The target is an ATP-cone domain-containing protein from Candidatus Staskawiczbacteria, possibly represented here by a single domain.

Target sequence: MANFVVKKDGTKSTFDIEKMKAGIKAAATEAELSDGEADNIAEEVSNLVTTSIEDQEEVTSSDIREKILSELDISYPIVAESWRSHEESKG

Starting minibinder sequence: MTARELLAKLVRVLRDEPEEAIRAFVLFVRYLRAAEREGVSSRDAARQAAEVIRRVPRARRAAIRMADRFSKDGQLTERMRELLLLLLRELER

The predicted pose of the binder on its target:
């Protein structure tokens, strides 16, 4: 389990799986997936990402983002596109 | 982005990148949400989108394929399925 997330400005925060789940769920519900499916996707993807980084004391926020999108691109491409579309709208 | 800007982007993707069905679908959903924030019901927004799209034959063909594909997707809400079927009907007028 990763202990810290290093942000672009160099600051660290504790890895927060619930924040990650909330982001994935938001992308899924924004794409009109049902709440039950959005919850299942958030749980599944967050567990995979958490496992992939569990032996790293520190990870960058960019690394976490890329791992999330890699999993979503494989299994839930609508959600991946929703996630990228949301990032683009923040422009 | 406004509903008008999102619809314009949707039309460009449908016309110029017809194979990008997932991108078109996500833009359609974002368009519907923006329209609702601006006081236009999703059904009226879908009809308005169809009117604009059907004027552009390449976009019309791509939108029909997109709406048909995603209306059969079991992961989406029944609301979205019904809106995609409405879009299909309006595109075929």
């Amino acid at each position: 389990m990763a202990n810290f997330v290093v942000k672009k400005d160099g600051t660290k925060s504790t890895f927060d799986i619930e924040k990650m789940k909330a982001g994935i769920k938001a992308a899924a519900t924004e794409a009109e997936l049902s709440d039950g499916e959005a919850d299942n996707i958030a749980e599944e993807v967050s567990n995979l990402v958490t496992t992939s980084i569990e032996d790293q004391e520190e990870v960058t926020s960019s690394d976490i983002r890329e791992k999330i999108l890699s999993e979503l691109d494989i299994s839930y491409p609508i959600v991946a596109e929703s996630w990228r579309s949301h990032e683009e709208s923040k422009g | 982005m406004t509903a008008r800007e999102l619809l314009a982007k949707l039309v460009r993707v449908l016309r110029d990148e017809p194979e990008e069905a997932i991108r078109a679908f996500v833009l359609f959903v974002r368009y519907l949400r923006a329209a609702e924030r601006e006081g236009v019901s999703s059904r009226d927004a879908a009809r308005q989108a169809a009117e604009v799209i059907r004027r552009v034959p390449r976009a019309r063909r791509a939108a029909i394929r997109m709406a048909d594909r995603f209306s059969k997707d079991g992961q989406l809400t029944e609301r979205m399925r019904e809106l995609l079927l409405l879009l299909l009907r309006e595109l075929e007028r």

All structures and binding effects described here are computational predictions, not experimental observations.

## Trial 1: R33Q/M80L

The binder substitutions R33Q/M80L give a large predicted loss against the baseline, the best design so far, which here is the starting sequence. In helix 2, R33 forms a salt bridge with target E32, lies against target E30, and hydrogen-bonds to the backbone of target T29 and E30. M80, in helix 5, also rests against E32. Glutamine lacks arginine's charge and reach, but the variant cannot be placed reliably on the target, and either substitution could be responsible.

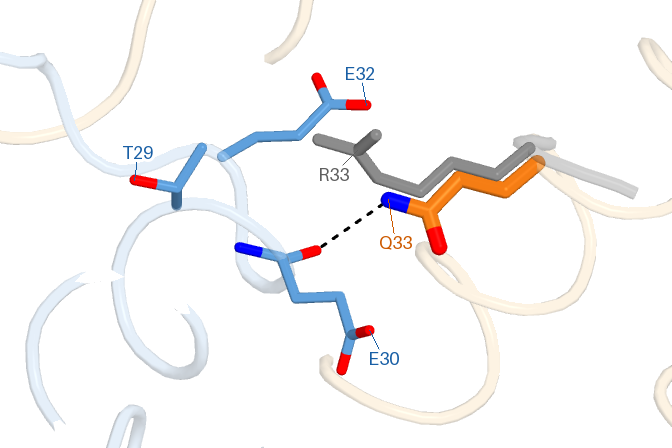
R33Q beside target T29, E30 and E32, with the old side chain in gray, the new one in orange and target residues in blue. Throughout, dashed lines are the polar contacts of just the one model drawn; the description keeps to bonds found in a majority of the models.

## Trial 2: M80Y

With M80Y alone, the binder is predicted to bind much more weakly, and its position on the target becomes uncertain. The flexible methionine that touches target E32 gives way to a broad, rigid ring. Binder R33, T77 and R79 also converge on that glutamate, so there may be too little room for tyrosine.

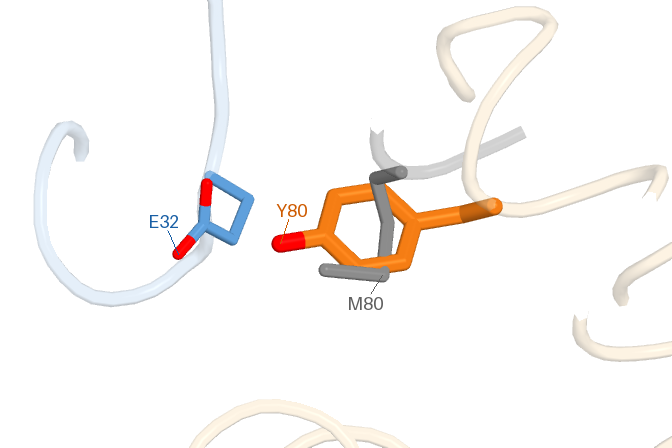
M80Y shown with target E32.

## Trial 3: K9P/F70L

The predicted effect of K9P/F70L is negative. K9, in helix 1, forms a salt bridge with target E88, whereas proline makes no lasting contact and tends to disrupt helices. In helix 4, leucine keeps the contact that F70 makes with target I78, and binder V26 newly touches target S82. The missing salt bridge is a plausible cause, although helix distortion or the smaller side chain at 70 could contribute.

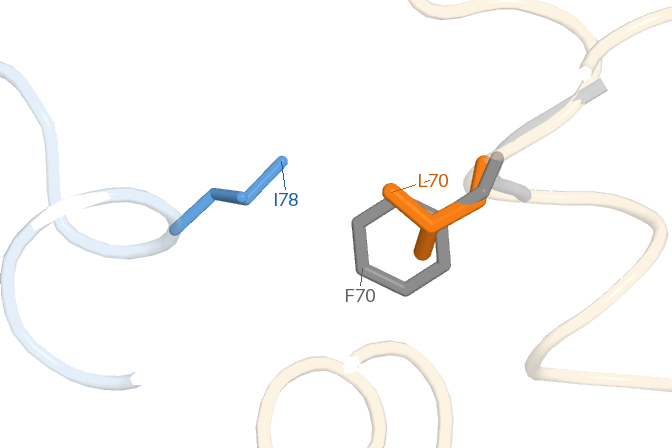
F70L shown with target I78.

## Trial 4: K9Q/R23M

K9Q/R23M is predicted to bind more weakly. In the baseline, K9 pairs with target E88, and R23 in helix 2 lies against target E81. Both replacements are neutral, so the binder gives up positive charge opposite an acidic helix. This may explain the loss, but the modelled complex is too uncertain to reveal new contacts.

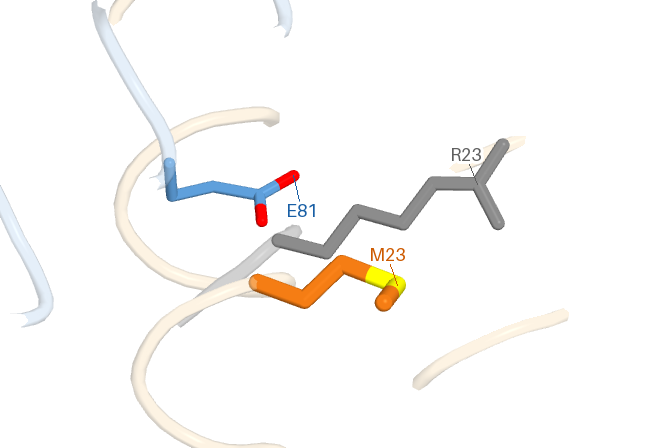
R23M shown with target E81.

## Trial 5: V26I

V26I brings a predicted gain and becomes the baseline. Valine at this helix 2 position touches only target E81, while isoleucine also reaches target A31 and S82. One extra methylene group thus lets the side chain span two target helices, probably filling the space between them more completely.

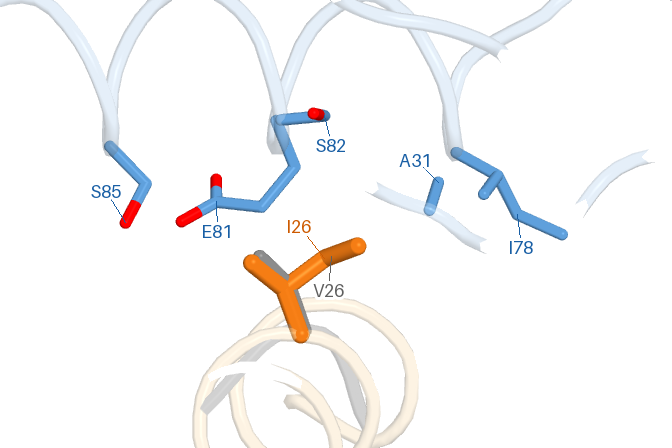
V26I among target A31, I78, E81, S82 and S85.

## Trial 6: R23F/V29L

For R23F/V29L, both in helix 2, the predicted effect is strongly negative. Phenylalanine still lies against target E81, as R23 does. Leucine keeps the contact of V29 with target E32 and adds target A31, while binder R30 gains a salt bridge with target E88. These added contacts do not explain the loss. Removing a positive charge near E81 or crowding position 29 might, but the two are not separated here.

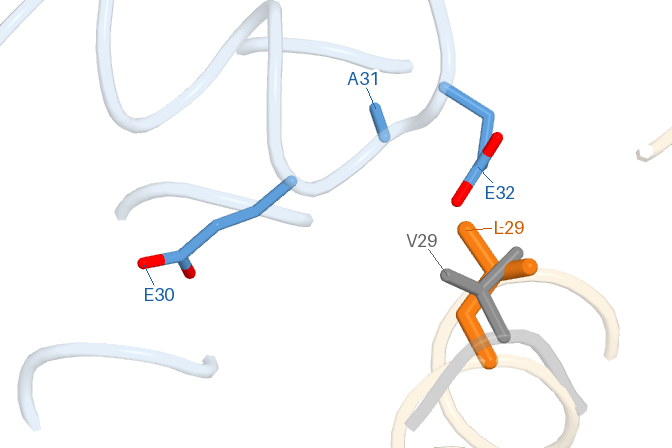
V29L beside target E30, A31 and E32.

## Trial 7: I26F/Q75I

I26F/Q75I produces a large predicted loss, with no dependable binding arrangement. I26 sits among target A31, E81 and S82, where a phenyl ring may be too bulky. Q75, in a binder loop, makes a backbone-to-backbone hydrogen bond with target S34 and both touches and hydrogen-bonds to target E37. Isoleucine has no polar side-chain group to offer E37, so both substitutions are plausible causes.

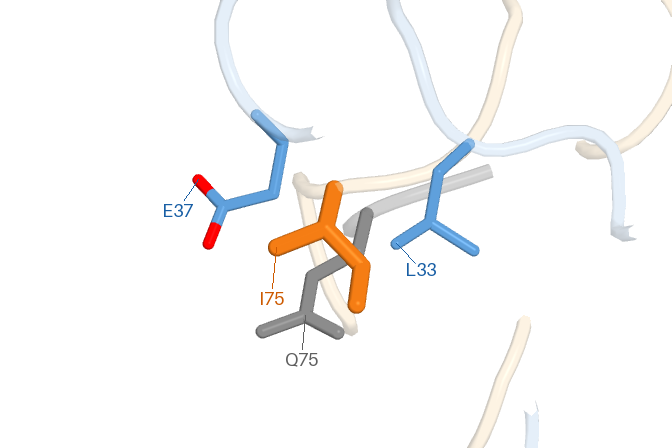
Q75I shown with target L33 and E37.

## Trial 8: I22R/F25R

The I22R/F25R variant is predicted to bind far more weakly and cannot be positioned with confidence. In helix 2, I22 contacts target P77, I78 and E81, and F25 also covers I78. Although the target is acidic nearby, P77 and I78 form a nonpolar patch. Burying two charged side chains against it would probably be costly.

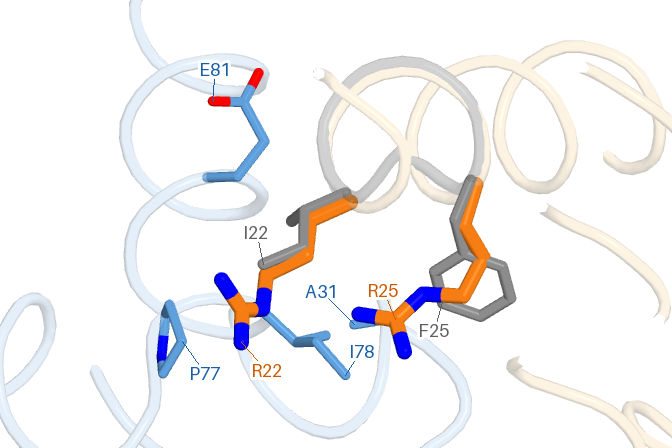
I22R/F25R near target A31, P77, I78 and E81, with the variant laid onto the earlier design's pose.

## Trial 9: M80H

A large predicted loss follows M80H. Methionine rests against target E32, whereas the histidine variant has no well-defined place on the target. Histidine is smaller than tyrosine but fares similarly, suggesting that a flat, polar ring is a poor fit at this position.

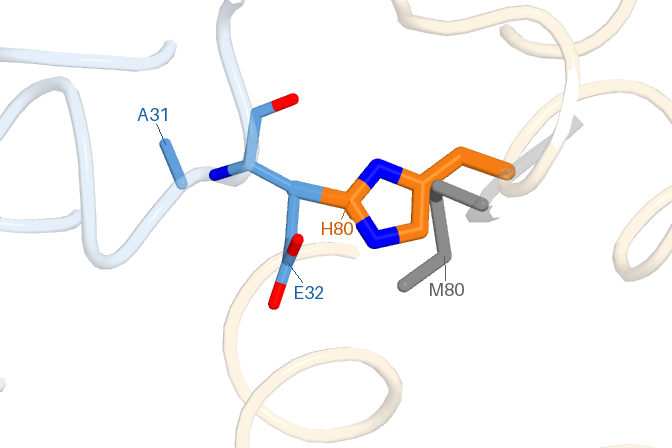
M80H beside target A31 and E32.

## Trial 10: I22T

I22T is predicted to weaken binding. Threonine keeps the contacts with target I78 and E81 but no longer reaches target P77. Both side chains branch at the beta carbon, so this single substitution points to the length and nonpolar surface of isoleucine as the useful features.

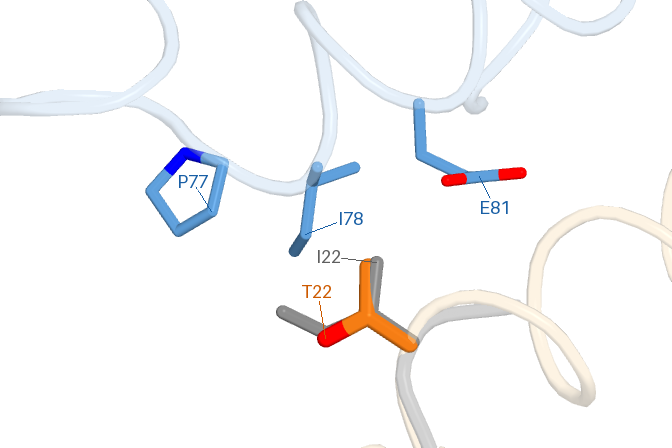
I22T beside target P77, I78 and E81.

## Trial 11: F25Y

With F25Y, the binder is predicted to bind more tightly, and the substitution joins V26I in the baseline. The ring stays against target I78, and tyrosine adds a hydrogen bond to the backbone of target A31. The gain likely comes from placing a hydroxyl group within reach of a partner while preserving the nonpolar contact.

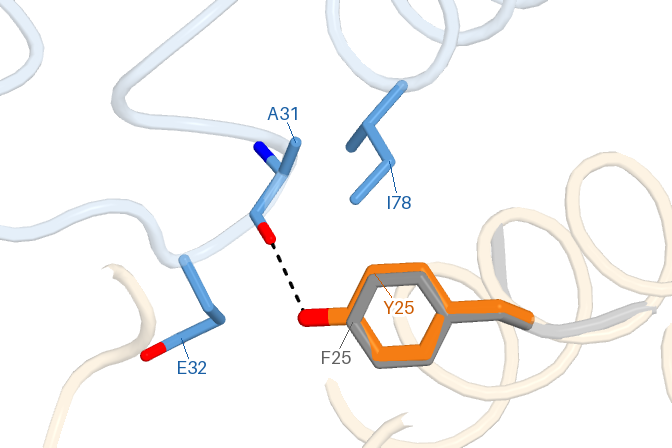
F25Y among target A31, E32 and I78.

## Trial 12: R43E/M80I

The predicted effect of R43E/M80I is positive, and both substitutions enter the baseline. Position 43, in helix 3, has no persistent target contact as either arginine or glutamate. Isoleucine at 80 touches target E32, just as methionine does. The contacts therefore leave the gain unexplained. A compact nonpolar side chain may suit 80, or the charge reversal may act indirectly, but neither is tested alone.

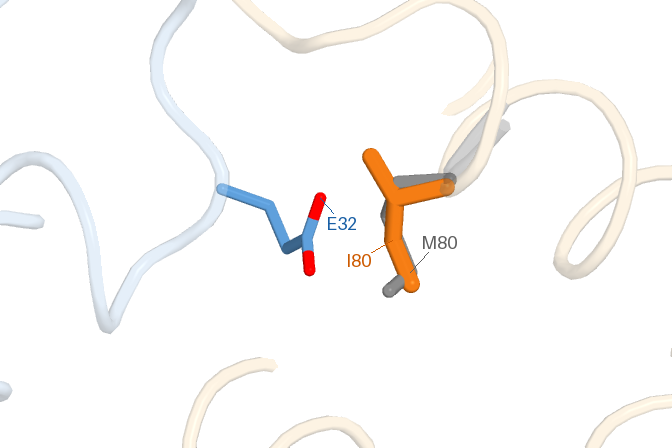
M80I shown with target E32.

## Trial 13: R30H/L76W

R30H/L76W is predicted to bind much more weakly. In helix 2, histidine retains the hydrogen bond that R30 makes to target S85 and also touches target E30. In the loop, tryptophan keeps the contact of L76 with target L33 and extends to target I78, while binder Q75 newly meets L33. Again, additional contacts accompany a loss. The large indole may strain the loop, though the histidine cannot be excluded as a cause.

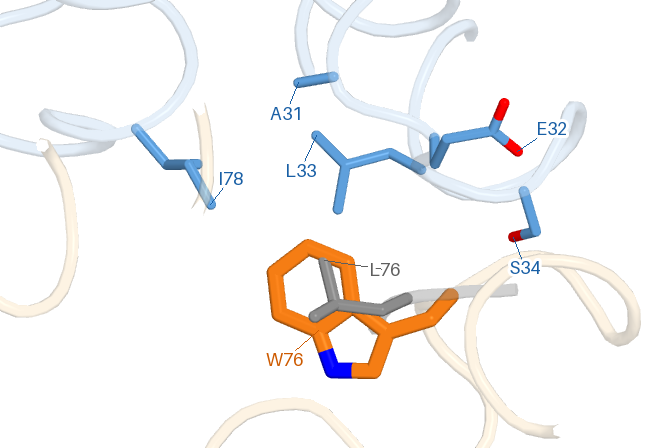
L76W among target A31, E32, L33, S34 and I78.

## Trial 14: I26V

The reversion I26V leaves predicted binding about the same, and the baseline keeps isoleucine. Valine loses target A31 but still touches target E81 and S82, and binder R30 settles against target S85. The advantage seen in trial 5 thus appears to depend on context. Binder Y25 now engages A31, which may make the longer side chain less important.

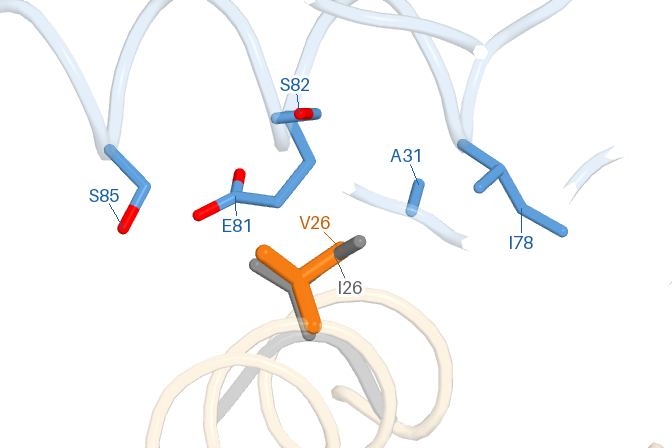
I26V among target A31, I78, E81, S82 and S85.

## Trial 15: I26V/G74P

I26V/G74P has no appreciable predicted effect and is not carried forward. Valine now touches only target E81, giving up both A31 and S82. Loop position 74 makes no stable contact as glycine or proline. The result supports the view that this baseline does not rely on the extra reach of I26.

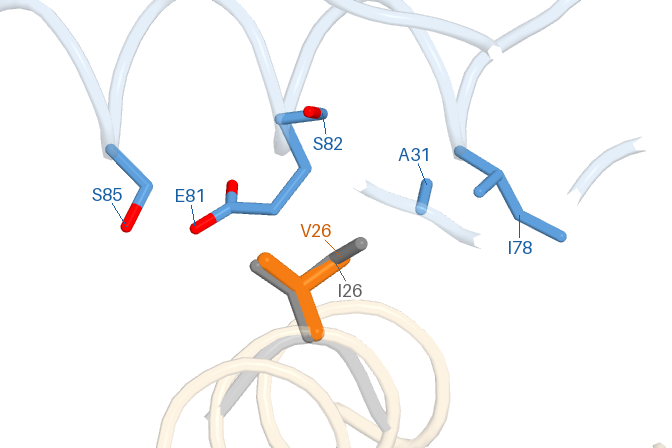
I26V shown with target A31, I78, E81, S82 and S85.

## Trial 16: G74P

On its own, G74P is also predicted to be neutral, so glycine stays. Neither residue engages the target. Proline restricts the backbone far more than glycine does, yet the loop apparently accommodates it, even next to the binder's contact residues Q75, L76 and T77.

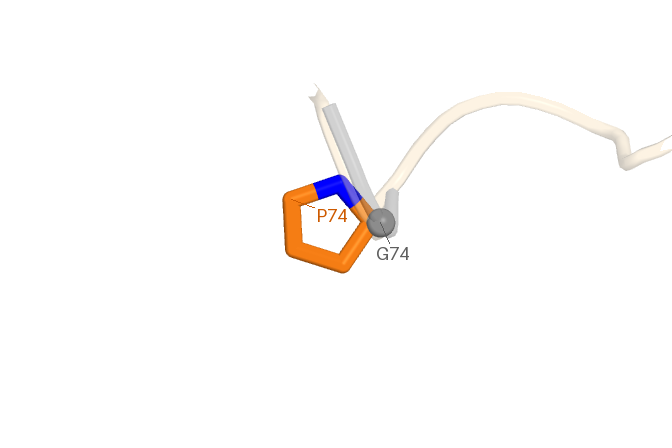
G74P, with no target residue close enough to be drawn.

## Trial 17: A8E

Predicted binding is essentially unchanged by A8E, and the baseline stands. Although its neighbour K9 pairs with target E88, position 8 in helix 1 has no sustained target contact before or after. Adjacent helical residues point in different directions, which probably keeps the new negative charge clear of the interface.

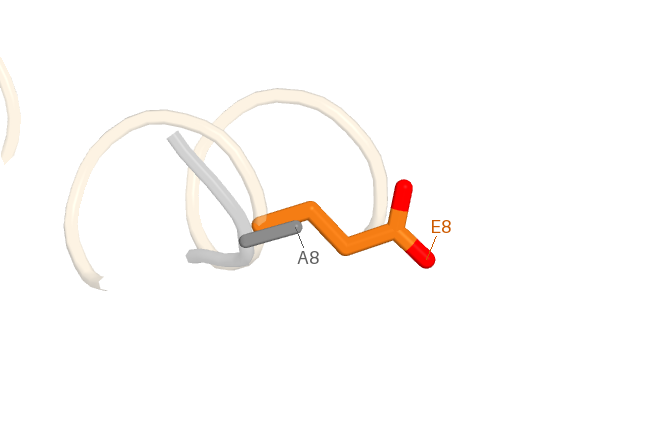
A8E, with no target residue near enough to be shown.

## Trial 18: R30F

R30F gives neither a clear predicted gain nor a loss and is not adopted. The hydrogen bond from R30 to target S85 is replaced by ring contacts with target S85 and H86. One interaction may offset the other. Since arginine is dispensable here, suspicion in trial 13 shifts toward L76W, although histidine at 30 remains untested alone.

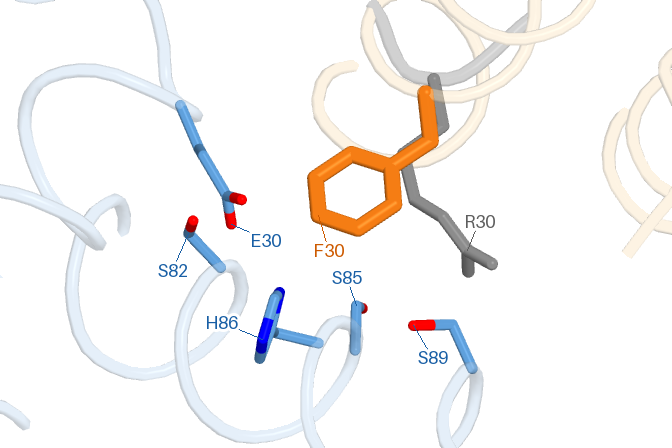
R30F among target E30, S82, S85, H86 and S89.

## The final design

The best design is the baseline from trial 12, carrying F25Y/V26I/R43E/M80I. It is predicted to bind much more tightly than the starting design, through a confidently modelled interface.

Final sequence: MTARELLAKLVRVLRDEPEEAIRAYILFVRYLRAAEREGVSSEDAARQAAEVIRRVPRARRAAIRMADRFSKDGQLTERIRELLLLLLRELER

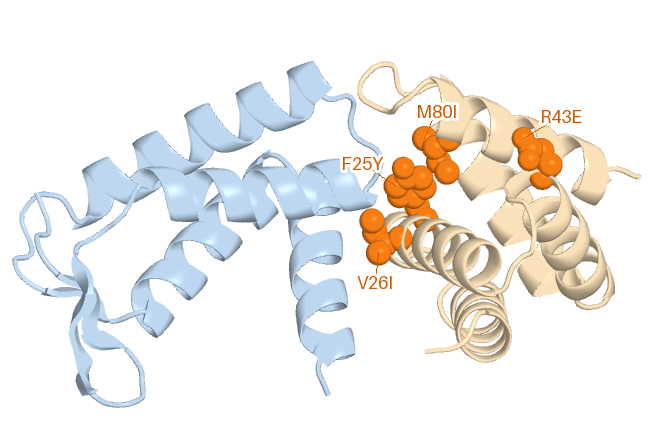
The whole final complex, with the target in pale blue, the binder in pale orange and the side chains that differ from the start as orange spheres.

## What the predictions favor

Binder helix 2 carries much of the interface. Against the target's nonpolar P77 and I78, the predictions favor isoleucine at 22 over threonine, and tyrosine at 25, whose ring covers I78 while its hydroxyl reaches the backbone of target A31. Binder F70 also lines this patch. Position 26 suits a small branched side chain, with isoleucine ahead of valine early on and comparable later.

Target E32 is the other focus. The favored design offers it salt bridges from R33 and R79, hydrogen bonds from T77, and nonpolar contacts from V29 and I80. Nearby, binder Q75 and L76 hold target L33, S34 and E37, while K9 and R23 face target E88 and E81. Most of these roles rest on modelled contacts or paired substitutions, so their individual importance is uncertain. Position 30 accepts arginine or phenylalanine, and positions 8 and 74 tolerate the substitutions tried.

The predictions argue most directly against polar rings at 80 and a shorter, polar side chain at 22. Paired substitutions also suggest avoiding arginines against the nonpolar patch, removal of positive charge at 9, 23 or 33, and extra bulk at 26, 29 or 76. Overall, they favor small additions that preserve the existing fit, and more contacts alone do not ensure a predicted gain.